# Side-chain replacements in a minibinder against thymidylate kinase

A site that mixes charged side chains with aromatic rings poses a double problem: a binder must cover nonpolar surface while finding partners for the polar groups it shields from water. Thymidylate kinase from a Dehalococcoidia bacterium presented such a site to a 79-residue minibinder. All structures and binding effects described here were computed, and none was measured.

Target sequence: MLFISLEGGEGAGKTTQAARLVERIESTGLRCLRVREPGSTDLGAELRKLIKRSRTSDEAMSRAAELFLFAAARSELVTKVIGPQREDPDLVVVADRYADSTVAYQGYGRGIDIKTIKSTNALATNGLMPDLTFLLDCPPGIGISRVRGLQLQMPLDAMKDADTLNRDAEGMKFEEESEEFHQRIRQGFHDLADQEPDRWRVIDATRSIDAISDDIWNAVRDRLPVPANA

Starting binder sequence: RRMDSLEKYRLLDPEERAVVLEALGMSDEKAERYLDPDGGDEDEDFDPYEGPKTIVSLVNRLDLEDLKRFLRRKAAERQ

Predicted structure:
Amino acid sequence: MLFISLEGGEGAGKTTQAARLVERIESTGLRCLRVREPGSTDLGAELRKLIKRSRTSDEAMSRAAELFLFAAARSELVTKVIGPQREDPDLVVVADRYADSTVAYQGYGRGIDIKTIKSTNALATNGLMPDLTFLLDCPPGIGISRVRGLQLQMPLDAMKDADTLNRDAEGMKFEEESEEFHQRIRQGFHDLADQEPDRWRVIDATRSIDAISDDIWNAVRDRLPVPANA
Amino acid sequence: RRMDSLEKYRLLDPEERAVVLEALGMSDEKAERYLDPDGGDEDEDFDPYEGPKTIVSLVNRLDLEDLKRFLRRKAAERQ
Repeated sequence: MLFISLEGGEGAGKTTQAARLVERIESTGLRCLRVREPGSTDLGAELRKLIKRSRTSDEAMSRAAELFLFAAARSELVTKVIGPQREDPDLVVVADRYADSTVAYQGYGRGIDIKTIKSTNALATNGLMPDLTFLLDCPPGIGISRVRGLQLQMPLDAMKDADTLNRDAEGMKFEEESEEFHQRIRQGFHDLADQEPDRWRVIDATRSIDAISDDIWNAVRDRLPVPANA
Repeated sequence: RRMDSLEKYRLLDPEERAVVLEALGMSDEKAERYLDPDGGDEDEDFDPYEGPKTIVSLVNRLDLEDLKRFLRRKAAERQ
């Protein structure tokens, strides 16, 4: 089994690049399994709903609960989906985010202790880590523009003119905190890549979709297993 | 007690809803799926590691009356 992951912030193009990589791998005759987290299992699907509910309602989830839900989904994915197939010589697994996302987002982004997150990941992954990880590196402002197509400015005047019951200091700082949050995440990914340069490939994701896809493919093609009937 | 984002969205007038749809870059059907807290596995636009899109954060934080006031202001600016 060859295990590949794609990492990066919002708007870096991970979903598009994962789909293109899967298509190229399958064209060689290899079996390719695309996975995402949370998801890819019954438990992971339910955990994804809980996280989404937290994002789309007032009921905020604590940072520790969030970490444990991601870890629970990861443990299920490893135990029931990836782990049982690790001895298949013709399998390539492509993960759109994996254990490194939890370090970057929950650690660098939200401020949870990195050693605690790495211990939680060690339990959840059961030692199963990617052979190759691509960091799709993009400044936060550029990445946001790619994903949304239209940005709605947070209107300070509307927040000030709104009922004082709904106005708070956090609302007025929202856009600045989002940018600082994403800068911490980007630094987190770079620190991880620096710690394991043999596993990580940093890709300039400000380039065209085709240029990024070609760089990923050039790194992957030399690592592919030879199909048993080739 | 408190309305979720999808409930607030469904109570918007067409002019107000149009502002939300433009900000999301989505059709009404896609936006309903995106705002639905139970929309789950089929919503490929949702990234669990990221915070909400800016417009979703506004829908979340503002009560219905303040949200409609904000959206009506934005609709009027667009002419």

Each variant was compared with its parent, the best design so far. Replacements were always in the binder, and target residues are identified as such.

## 1. Tyr49Asp + Glu50Leu

Loop residue Tyr49 lay against target Phe70 and Tyr105 and hydrogen-bonded to target Arg74 and Thr102, while Glu50 formed a salt bridge with target Arg97. What followed for predicted binding was severe impairment. The variant could not be placed reliably, plausibly because both an aromatic anchor and a charge pair had been removed.

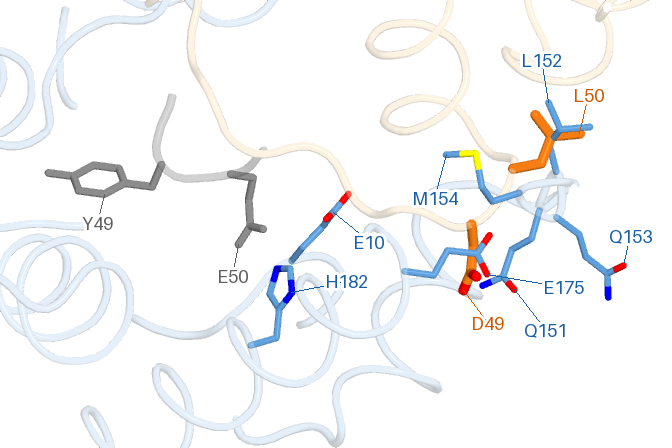
Tyr49Asp + Glu50Leu laid onto the parent's pose, with old side chains gray, new ones orange, and target residues, including Glu10 and His182, blue. Throughout, dashed lines are the polar contacts of just the one model drawn; the text goes by what most predictions agree on, which may be fewer bonds.

## 2. Glu22Ser + Gly40Ser + Arg69Gln

Helical Glu22 and Arg69 had no stable partners, and loop residue Gly40 grazed target Arg48 and Lys52. The combination tended to leave modelled binding alone. Ser40 met target Lys49 and Ser22 brushed target Leu150, apparently to little benefit, while Gln69 remained free.

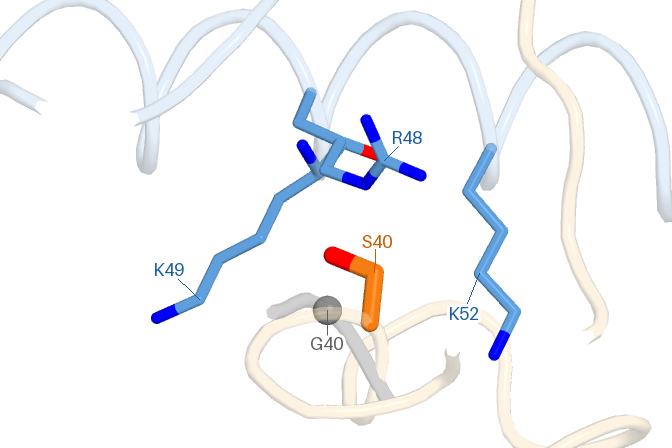
Gly40Ser beside target Arg48, Lys49 and Lys52.

## 3. Lys53Tyr

Loop residue Lys53 made no lasting contact with the target. Under its replacement, predicted affinity went up, and the variant became the parent. Tyr53 rested against target Phe174, Ser178 and Phe181 and hydrogen-bonded to target Glu177. A ring bearing a hydroxyl probably suited this partly aromatic, partly polar patch, although the pose also shifted and altered contacts elsewhere.

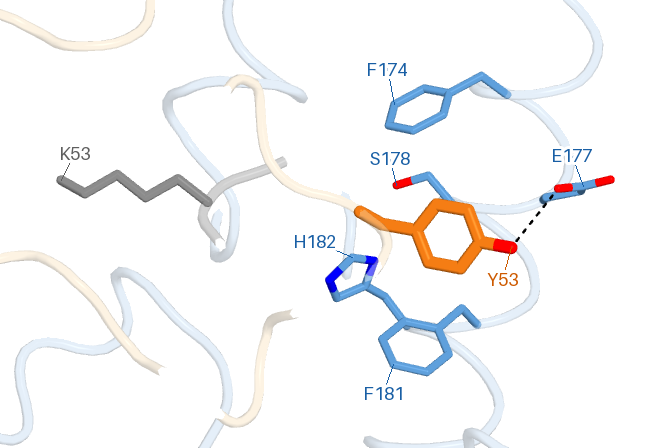
Lys53Tyr near target Phe174, Glu177 and Phe181, with the old binder laid onto the new pose.

## 4. Val56Ala + Ser57Asp

In helix 4, Val56 lightly touched target Arg55 and Thr56, and Ser57 grazed target Arg55 and Phe174. The computed result was enhanced binding, and both replacements were kept. Asp57 settled against target Phe174, while Ala56 stayed marginal. An acid near target Arg55 may have helped, but neither replacement was tested alone.

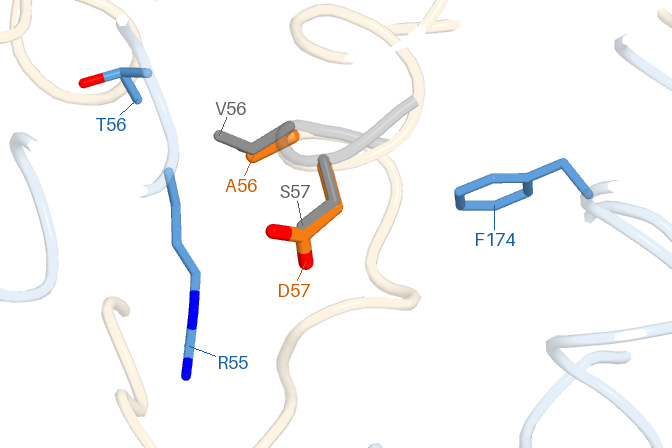
Val56Ala + Ser57Asp with target Arg55, Thr56 and Phe174.

## 5. Glu42Asp + Gly51Ala

Within the loop, Glu42 had no regular partner and Gly51 skimmed target Arg55 and Phe181. This pair tended to worsen predicted binding. Asp42 remained free, and Ala51 pressed against target Arg55. The added methyl group may have crowded the interface or restricted a backbone shape accessible to glycine.

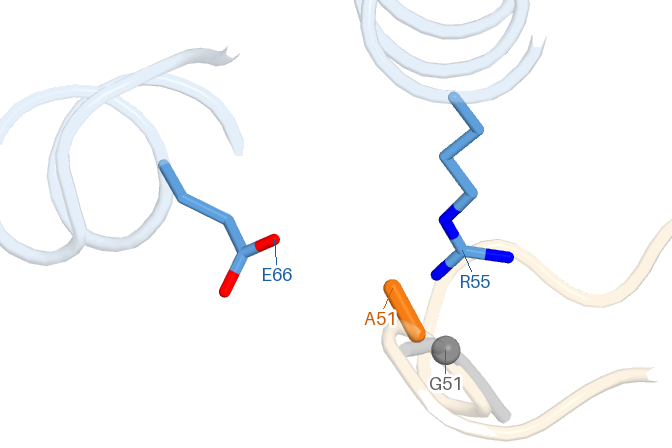
Gly51Ala with target Arg55 and Glu66.

## 6. Arg33Tyr + Tyr53Ile + Asn60His

The backbone of Arg33, in helix 3, hydrogen-bonded to target Lys52. Tyr53 occupied the aromatic patch, and Asn60, in helix 4, bonded to the target backbone at Arg55 and Ser57. Under these replacements, modelled affinity fell steeply. No dependable pose emerged, so losses at Tyr53 or Asn60 were only plausible explanations.

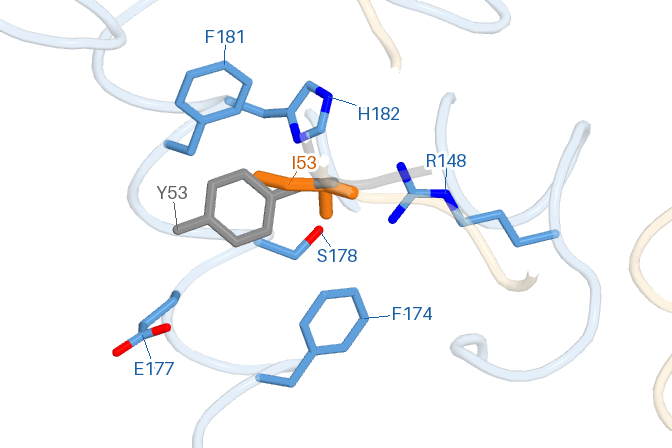
Tyr53Ile with target Phe174, Glu177 and Phe181.

## 7. Asp57Phe + Asn60Arg

Asp57 lay against target Phe174, while Asn60 held the target backbone. Marked impairment of predicted binding followed. Phe57 still reached target Phe174, but Arg60 touched target Arg55 and Thr56 without the former hydrogen bonds, and Tyr53 lost its bond to target Glu177. Removing an acid and adding a cation near target Arg55 may have compounded these losses.

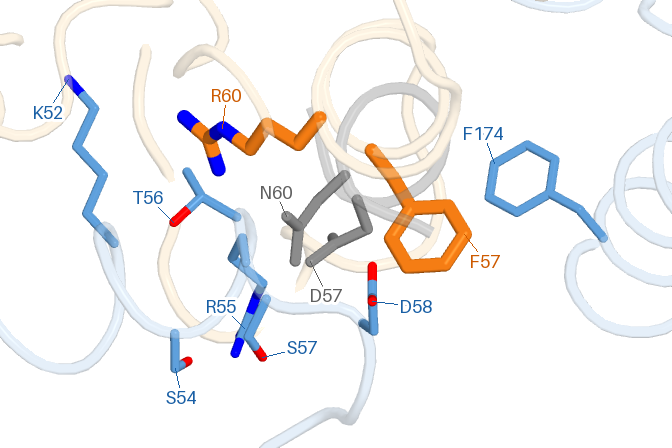
Asp57Phe + Asn60Arg with target Arg55, Thr56, Ser57 and Phe174.

## 8. Glu77Trp

Glu77, late in helix 5, only grazed target Gln153. Its replacement tended to leave computed binding unchanged. Trp77 leaned on target Pro155, a contact perhaps too peripheral to matter.

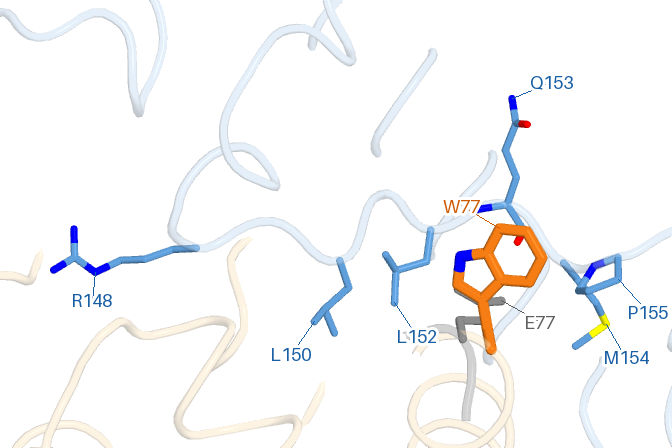
Glu77Trp near target Gln153, Met154 and Pro155.

## 9. Tyr53Arg + Arg61His

Tyr53 and helix 4 residue Arg61 both touched target Phe174 and engaged target Glu177, by a hydrogen bond and a salt bridge respectively. With both replaced, predicted affinity dropped sharply. Arg53 scarcely reached target Glu177, and His61 kept the ring contact without the salt bridge. Lost aromatic packing and charge pairing could both have contributed.

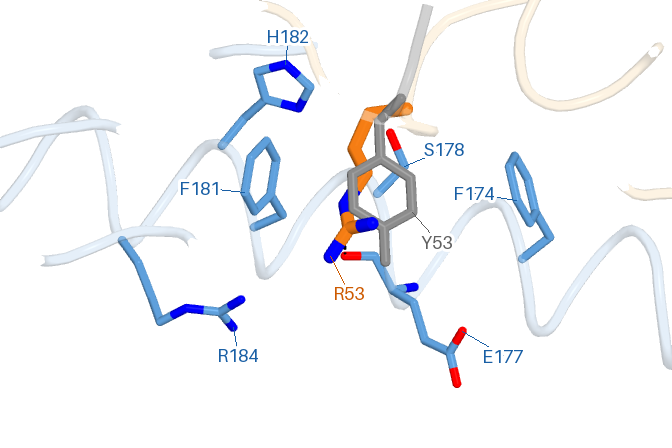
Tyr53Arg with target Phe174, Glu177 and Phe181.

## 10. Pro52Glu

Loop residue Pro52 sat against target Arg110 and Phe181. The consequence for modelled binding was impairment. Glu52 kept both contacts and added a salt bridge to target Arg110, suggesting that proline's backbone rigidity was worth more than the new charge pair.

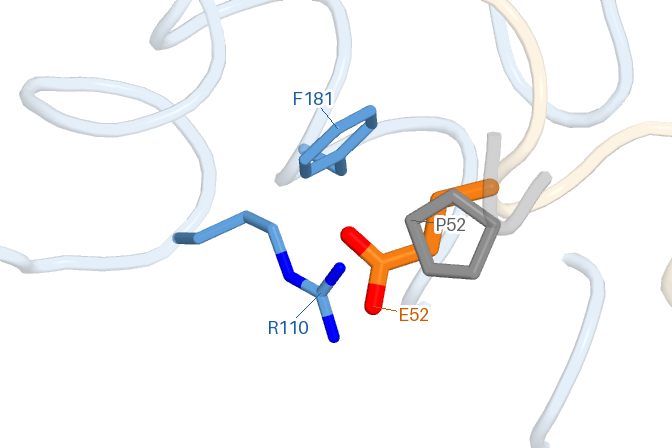
Pro52Glu with target Arg110 and Phe181.

## 11. Glu42Asp

Glu42, which lacked a stable target contact, was now shortened alone. This tended to leave predicted binding as it was. Asp42 was equally unengaged, pointing to Gly51Ala as the likely liability in variant 5.

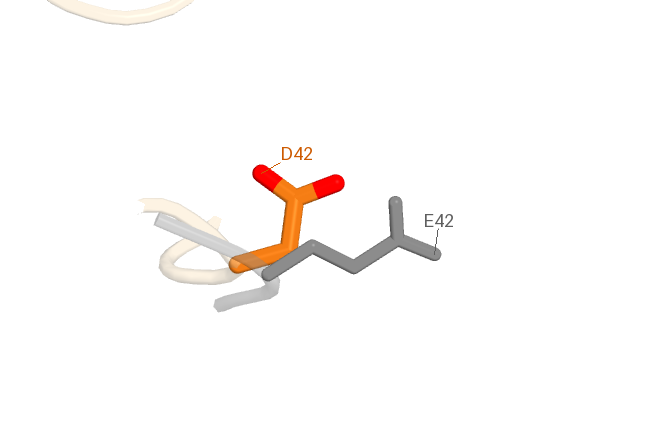
Glu42Asp, with no target residue close enough to draw.

## 12. Pro37Tyr + Glu50Thr + Arg69Tyr

Loop residue Pro37 touched target Arg53, Thr56 and Ser57, and Glu50 bonded to target Arg97 and Tyr105. In this parent, Arg69 reached target Arg167 and Asp168. Under the three replacements, computed affinity went far down. No reliable pose was available to explain this, although threonine could not have preserved the Glu50 salt bridge.

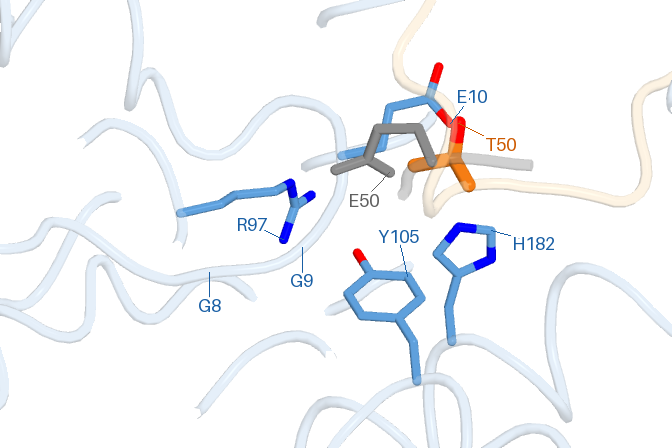
Glu50Thr with target Glu10, Arg97 and Tyr105.

## 13. Arg2Leu + Glu50Phe + Arg73Leu

Arg2 near the amino terminus, Glu50 in the loop and Arg73 in helix 5 formed salt bridges with target Asp58, Arg97 and the Asp168/Glu175 pair, respectively. What followed was a large predicted impairment. Leu2 stayed against target Asp58, Phe50 met target Gly9, Glu10 and Tyr105, and Leu73 grazed target Asp168. Nonpolar contact apparently could not compensate for the lost charge pairs.

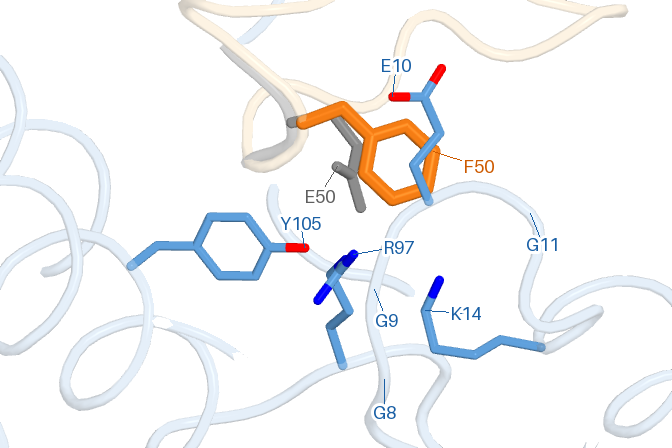
Glu50Phe with target Gly9, Glu10, Arg97 and Tyr105.

## 14. Arg69Gln

Arg69, in helix 5, lay along target Arg167 and Asp168 and hydrogen-bonded to the former's backbone. Glutamine tended to leave modelled binding alone. It kept the packing without the bond, which therefore seemed dispensable.

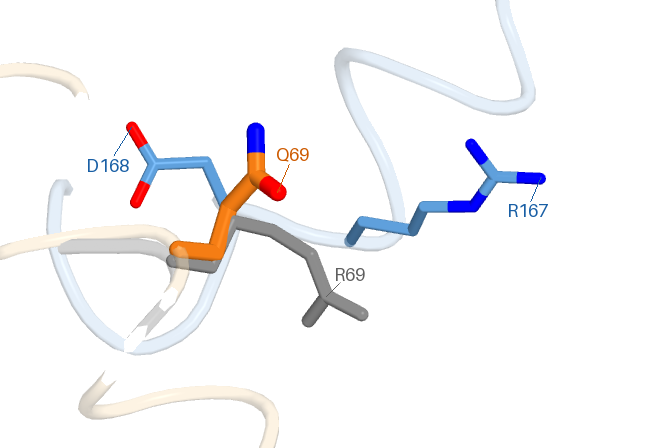
Arg69Gln with target Arg167 and Asp168.

## 15. Glu42Asp + Ala56Ile + Asn60Gln

Glu42 was unengaged, Ala56 hardly reached target Arg55, and Asn60 bonded to the target backbone at Arg55 and Ser57. Under this combination, predicted affinity rose, and all three replacements were carried forward. Ile56 packed against target Arg55, while Gln60 bonded to the backbone of target Ser54 and Ser57. Asp42 remained free and had been neutral alone, so the gain probably came from fuller packing, the longer amide, or both.

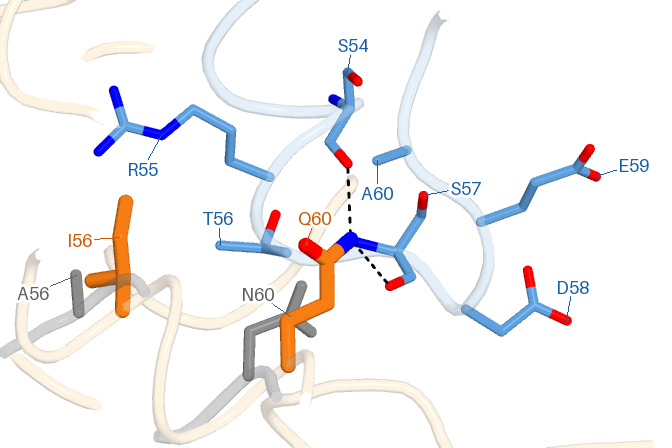
Ala56Ile + Asn60Gln with target Ser54, Arg55 and Ser57.

## 16. Ala23Val

Ala23, in helix 2, made glancing contact with target Arg146. The replacement had no net effect on computed binding. Val23 met target Arg148 and Leu150, a gain perhaps offset by contacts lost at binder Tyr34 and Asp43.

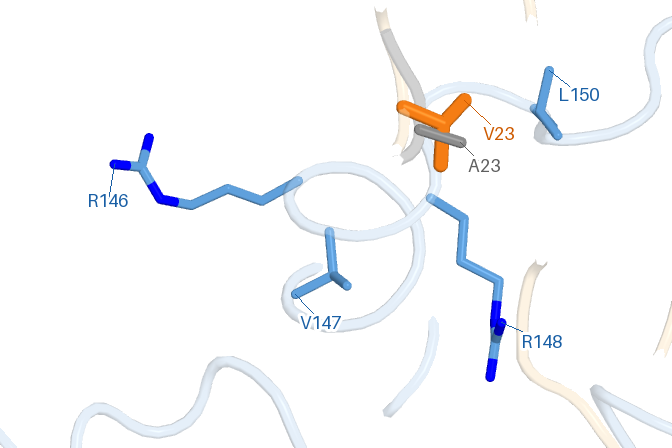
Ala23Val with target Arg146, Arg148 and Leu150.

## 17. Gly40Asp + Asp41Glu

Loop residues Gly40 and Asp41 both brushed target Lys52. Under their replacement, predicted affinity held steady. Neither new acid found a lasting partner, consistent with their facing solvent.

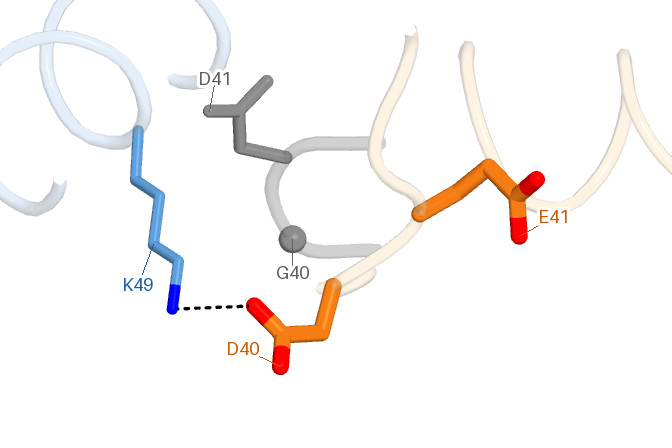
Gly40Asp + Asp41Glu near target Lys49, with the old binder laid onto the new pose.

## The final design and the target's preferences

Variant 15 was the best overall, with far better predicted binding than the start, from which it differed by Glu42Asp + Lys53Tyr + Val56Ile + Ser57Asp + Asn60Gln.

Final binder sequence: RRMDSLEKYRLLDPEERAVVLEALGMSDEKAERYLDPDGGDDDEDFDPYEGPYTIIDLVQRLDLEDLKRFLRRKAAERQ

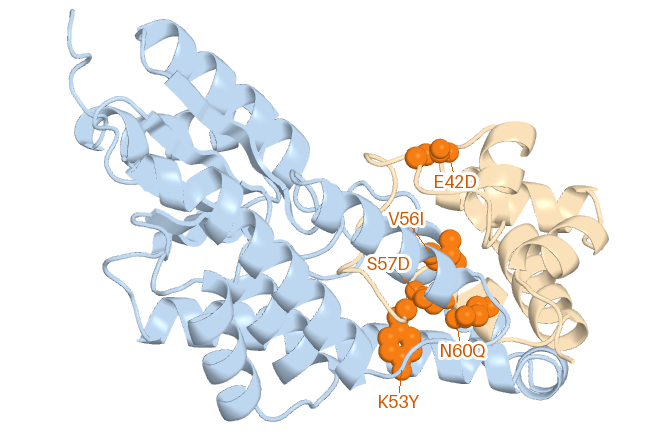
The final complex, with the target pale blue, the binder pale orange and side chains differing from the start as orange spheres.

The predictions favored a binder loop with Tyr49 among the target's aromatic rings, an acid at position 50 facing target Arg97, and glycine and proline at positions 51 and 52. They also favored tyrosine at position 53, against target Phe174, Glu177 and Phe181, the only gain traced to a single replacement. In helix 4, combined replacements supported a branched nonpolar residue at 56, an acid at 57 that ultimately paired with target Arg55, a neutral amide at 60 for the target backbone, and arginine at 61 for target Glu177.

The predictions disfavored variants that removed either loop tyrosine, disturbed the glycine and proline, traded salt bridges for nonpolar contact, or placed histidine or arginine at position 60, although most of these changes were tested only in combination. Extra peripheral contact at binder positions 23, 40 and 77 brought no predicted advantage.